User: The target is a putative bacterial nucleotidyltransferase.

Target sequence: MLSFLDLERLKERITEVMHPDKIYLFGSYANGNATDESDVDILVVMDSELPPHKRNVAVKRLFPQRTFSLDAFVYTPQEFARYKDIPGTLIYNAAHYGRLLHG

Starting binder: MSEDERERRIIEGLAKILEPLVVARAKQLGFNPFQLGLFYFYQAKVAGSRFLTRLWRRVVELLAEYLDREEAKEASEAAQ

Co-folded model of the target and the binder:
């Protein structure tokens, strides 16, 4: 299970390499219900010329020897703006119930 | 075969059935099939089902592979 310091290091690494507009932590880690088996759910808002299904690889490659399950979701600022107020989307969940790590 | 391997085989079989259904539904609605798959994945996580979460994670992976094949096909046709 990741500590506060582990999450800070995760955020710093993504920020240094990818220069995102925002990083949100959401899911069980953001609401304090994480266990040793919980995924780390992050949403990264940044410009990308890649189609949605190819964007997460870049994030996962920053942590090649990770001992935790990482679910990375990358959206453009335009996609974020469109969906942040639409309930039932990942973006809405991150924006309204998540924790802003960067931006 | 371990119980984890048995569950993974069940998930693989179900995901291969669901993936083309998600593609068809996305075309019907004019949506990107990967984004539709992510919506179902989110619903599984909210429901708190480990099995459904693992299942829909696999469906999302298959949708990504599907889109990779479609992009390769389009690139090949454009080069003709």
């Amino acid at each position: 299970m990741l500590s506060f310091l582990d999450l800070e290091r995760l955020k710093e690494r993504i920020t240094e390499v990818m220069h995102p507009d925002k990083i949100y932590l959401f899911g069980s880690y953001a609401n304090g219900n994480a266990t040793d088996e919980s995924d780390v759910d992050i949403l990264v808002v940044m410009d990308s010329e890649l189609p949605p299904h190819k964007r997460n690889v870049a994030v996962k490659r920053l942590f090649p020897q990770r001992t935790f399950s990482l679910d990375a979701f990358v959206y453009t600022p335009q996609e974020f703006a469109r969906y942040k107020d639409i309930p039932g989307t990942l973006i809405y969940n991150a924006a309204h119930y998540g924790r802003l790590l960067h931006g | 075969m371990s119980e984890d391997e048995r569950e993974r085989r069940i998930i693989e079989g179900l995901a291969k059935i669901l993936e083309p259904l998600v593609v068809a539904r996305a075309k019907q609605l004019g949506f990107n099939p990967f984004q539709l798959g992510l919506f179902y994945f989110y619903q599984a996580k909210v429901a708190g089902s480990r099995f459904l979460t693992r299942l829909w994670r696999r469906v999302v992976e298959l949708l990504a592979e599907y889109l990779d094949r479609e992009e390769a096909k389009e690139a090949s046709e454009a080069a003709q």

All structures and binding outcomes here are computed predictions, not laboratory measurements.

For the first trial, does Tyr42Met in the binder improve binding?

Model: Yes, a large improvement is predicted, and it becomes the baseline. In the binder's second helix, Tyr42 lies against target Gly88, Leu90 and Asn93, hydrogen bonding to the last. Methionine gives up that bond and Gly88 but reaches target Phe26. Binder Gln35 and Gln43 also gain hydrogen bonds to target Tyr75 and the Gly88 backbone, respectively, so a slimmer, flexible side chain may let the helix settle better.

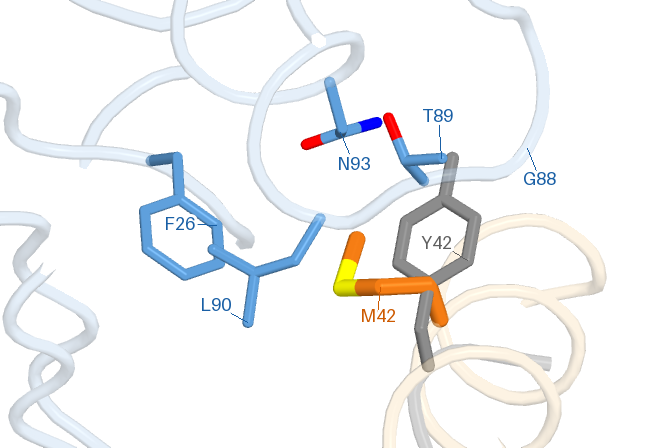
Tyr42Met, with the old side chain gray, the new one orange, and target Phe26, Gly88, Thr89, Leu90 and Asn93 blue. Only one of the repeated predictions is pictured each time, with dashes for its possible hydrogen bonds; only those that persist from model to model count as bonds in the text.

User: I'm deciding whether to order Lys45Asn. Does it bind better or worse than the baseline?

Model: Much worse; predicted binding drops sharply. Lys45, in the binder's second helix, forms a salt bridge with target Asp41, whereas asparagine offers only a hydrogen bond. Binder Gln35 also loses its packing against target Tyr75. This acidic spot probably favors lysine's charge and reach.

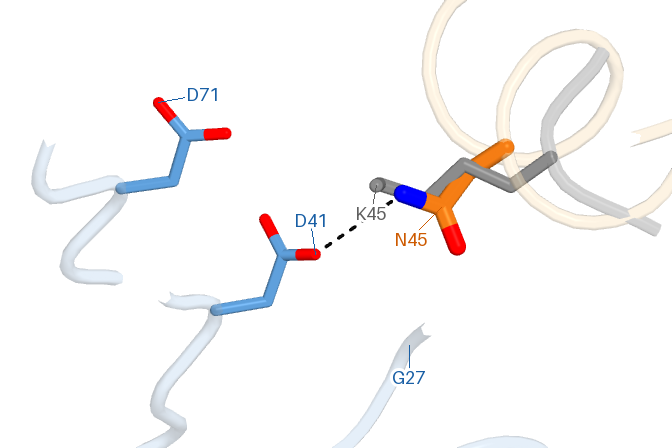
Lys45Asn with target Gly27, Asp41 and Asp71.

User: Might Arg57His bind more poorly?

Model: Yes, poorer binding is expected. From the binder's third helix, Arg57 makes salt bridges to target Asp39 and Asp71. Histidine, shorter and mostly uncharged, manages only a hydrogen bond to Asp71.

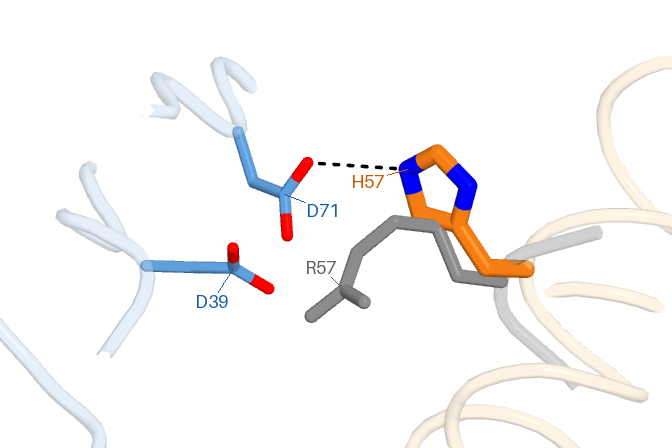
Arg57His with target Asp39 and Asp71.

User: Is Leu67Gly an improvement?

Model: No, a regression is predicted. Leu67, in the binder's third helix, rests against target His53, which glycine hardly reaches. Other contacts shift too, but lost packing and glycine's tendency to loosen helices are plausible causes.

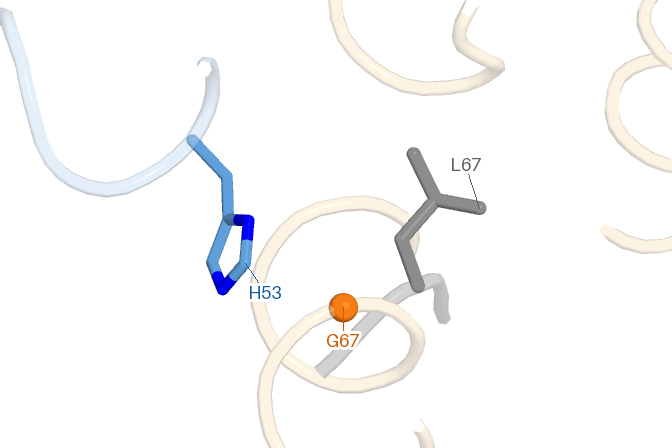
Leu67Gly beside target His53.

User: Would Arg57Ser bind better or worse than the baseline?

Model: Far worse, by prediction. The binder's salt bridges to target Asp39 and Asp71 disappear, and the small serine finds no lasting contact in their place.

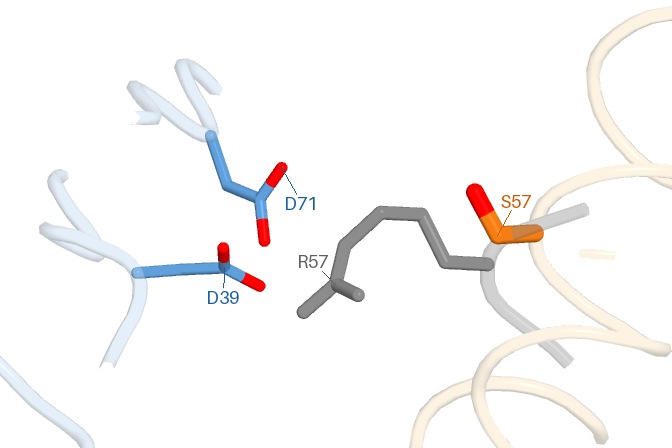
Arg57Ser with target Asp39 and Asp71.

User: Should I expect poorer binding from Phe39Asp?

Model: No; it is predicted to bind much better, and joins Tyr42Met in the baseline. Phe39, in the binder's second helix, leans on target Gly88. Aspartate instead sits against target Thr89 and hydrogen bonds to the Leu90 backbone, plausibly because a carboxylate suits an exposed backbone NH.

The binder's nearby loop also engages: the Gly30 backbone bonds to target Arg82, and Phe31 meets target Tyr83. Binder Gln35 switches its hydrogen bond from target Tyr75 to Glu79. Together, these gains seem to outweigh the lost links from binder Arg50 to target Glu37 and from binder Glu71 to target His53.

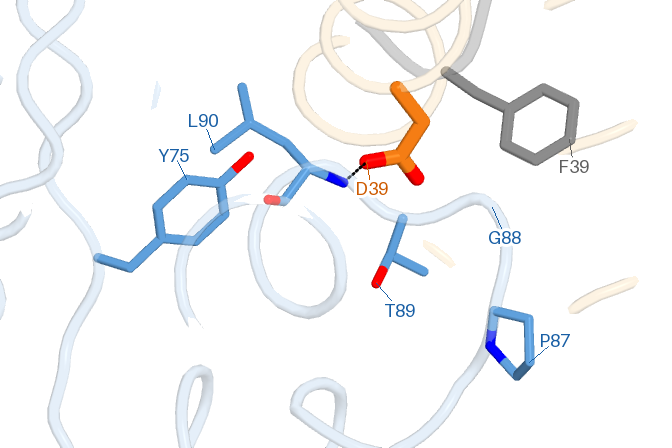
Phe39Asp with target Tyr75, Pro87, Gly88, Thr89 and Leu90.

User: Does Asn32Trp improve on that baseline?

Model: No, a large regression is predicted. Either residue in this binder loop touches target Pro52, but with tryptophan, binder Gln35 loses its contacts with target Pro52 and Glu79. The bulky ring may disturb the neighboring fit.

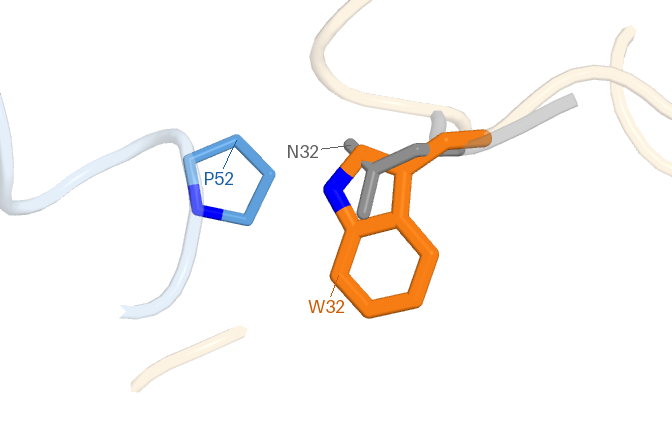
Asn32Trp beside target Pro52.

User: I'm considering ordering Gln43His. Is it better or worse?

Model: Neither; predicted binding is about the same, so the baseline keeps glutamine. Both side chains hydrogen bond from the binder's second helix to the backbone of target Gly88. Histidine adds packing there, to no evident benefit.

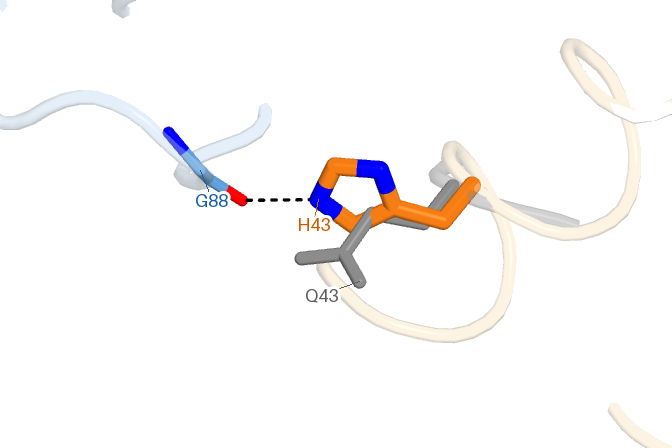
Gln43His beside target Gly88.

User: Might Gln35Arg weaken binding?

Model: Yes, weaker binding is expected. Gln35, in the binder's second helix, touches target Pro52 and Tyr75 and hydrogen bonds to Glu79. Arginine keeps Tyr75 but trades the others for packing and a hydrogen bond with target Tyr83. Binder Gly30 and Phe31 lose their hold on target Arg82 and Tyr83, suggesting that the longer side chain displaces the loop.

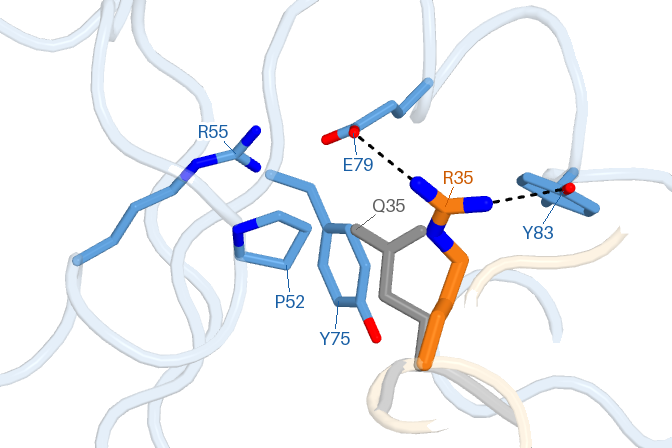
Gln35Arg with target Pro52, Arg55, Tyr75, Glu79 and Tyr83.

User: Does Phe41Ile represent an improvement?

Model: No; modelled binding is neither better nor worse, and phenylalanine stays. Its ring extends from the binder's second helix to target Asp71 and Phe73, while isoleucine makes no consistent contact. That packing appears dispensable.

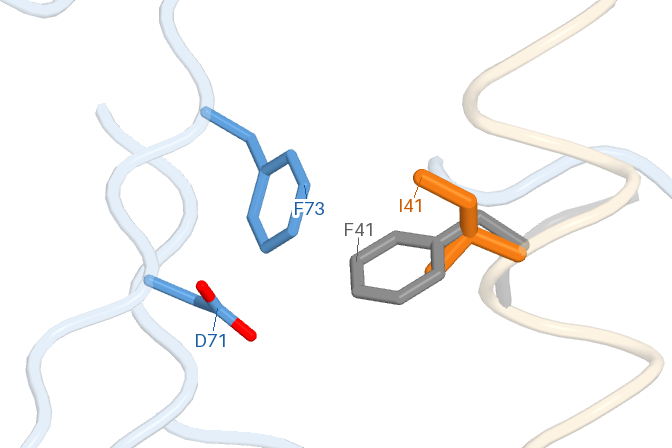
Phe41Ile with target Asp71 and Phe73.

User: Is Ala64Leu better or worse than the baseline?

Model: Much worse, according to the prediction. Ala64, in the binder's third helix, sits against target His53. With leucine, the complex has no reliably modelled arrangement, so crowding is only a guess.

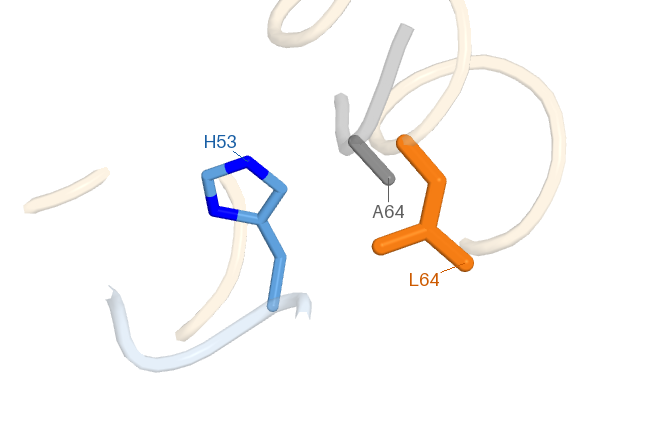
Ala64Leu beside target His53.

User: Could Phe34His bind more poorly?

Model: Yes, far poorer binding is expected. Phe34, in the binder's second helix, covers target Pro52 and His53. Histidine retains only His53, and binder Gln35 loses its bond to target Glu79. The larger, nonpolar ring probably suits the proline surface better.

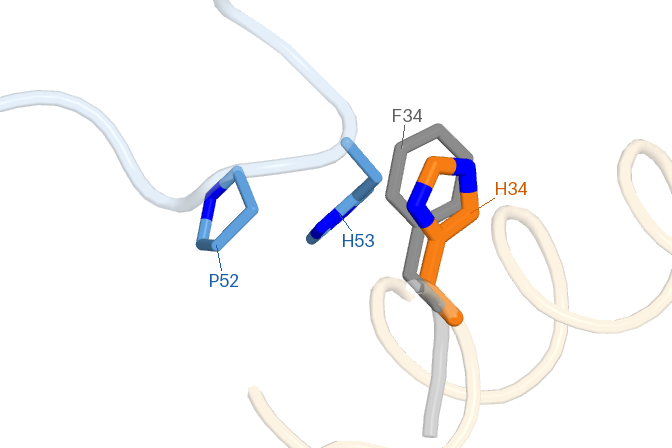
Phe34His with target Pro52 and His53.

User: Does Ala64Tyr improve binding?

Model: No, a regression is predicted. Tyrosine touches target His53 as alanine does, so the contacts don't explain it. Taken with the leucine trial, it suggests there is little room here.

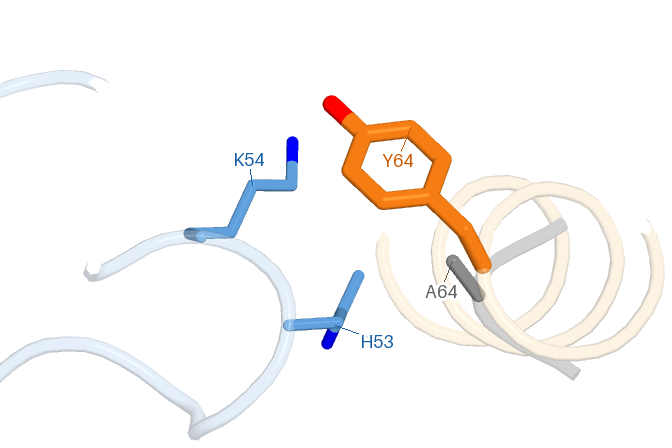
Ala64Tyr with target His53 and Lys54.

User: If I order Asp68Leu, should I expect better or worse binding?

Model: Worse; computed binding falls steeply. Asp68, in the binder's third helix, hydrogen bonds to target His53 and pairs with the charge of Lys54. Leucine merely rests on His53, which also loses contact with binder Ala64. Nonpolar packing seems a poor substitute for those polar links.

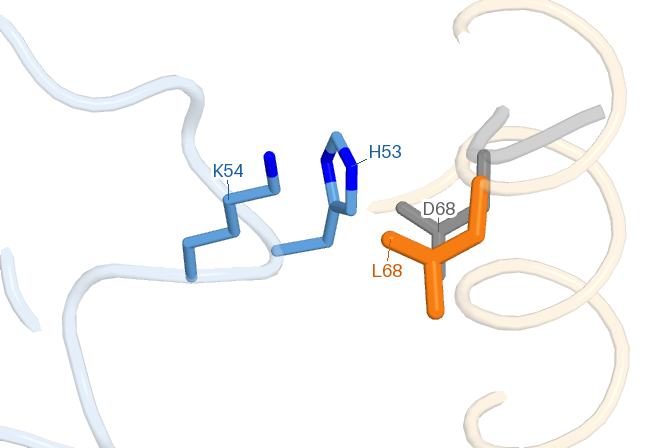
Asp68Leu with target His53 and Lys54.

User: Might Asn32Tyr bind less well?

Model: Yes, poorer binding is expected. The loop position still touches target Pro52, but binder Asp68 loses its salt bridge to target Lys54. As with tryptophan, a large ring here may unsettle contacts elsewhere.

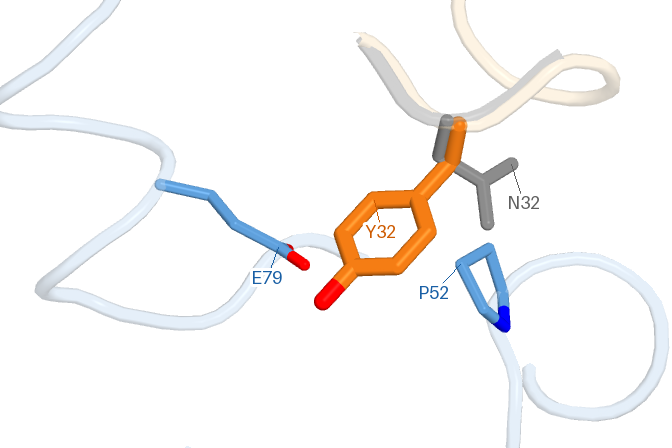
Asn32Tyr with target Pro52 and Glu79.

User: Is Arg57Asn an improvement?

Model: No; predicted binding is about level, and arginine stays. Asparagine loses the salt bridges to target Asp39 and Asp71 and forms no stable contact of its own. Serine loses the same bridges and fares far worse, so the contacts alone don't explain this position.

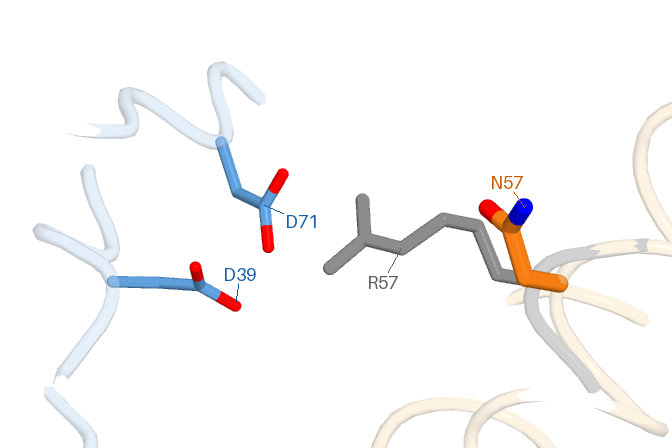
Arg57Asn with target Asp39 and Asp71.

User: Which design is best overall?

Model: Tyr42Met+Phe39Asp, which has a confidently modelled interface and is predicted to bind far better than the starting binder.

Its sequence: MSEDERERRIIEGLAKILEPLVVARAKQLGFNPFQLGLDYFMQAKVAGSRFLTRLWRRVVELLAEYLDREEAKEASEAAQ

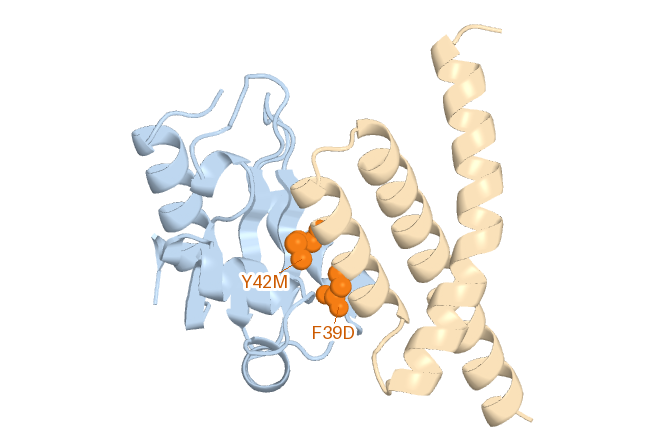
The whole final complex, with the target pale blue, the binder pale orange and the Tyr42Met+Phe39Asp side chains as orange spheres.

User: What does this target want from a binder?

Model: Along target Gly88 to Asn93, the predictions favor a flexible, nonpolar methionine at binder position 42 and a backbone-bonding aspartate at 39 over the original aromatics. Either glutamine or histidine supplies the hydrogen bond at 43.

Around target Pro52, His53 and Lys54, they favor a binder with a nonpolar ring at 34, a small residue at 64, leucine's packing at 67 and a carboxylate at 68. Binder Gln35 suits target Tyr75 and Glu79, while binder Lys45 supplies positive charge to target Asp39, Asp41 and Asp71. Binder position 41 tolerates isoleucine, and 57 accepts arginine or asparagine.

The predictions argue against large rings at binder position 32, bulk at 64, histidine at 34, arginine at 35, glycine at 67, histidine or serine at 57, and giving up the charge at 45 or 68.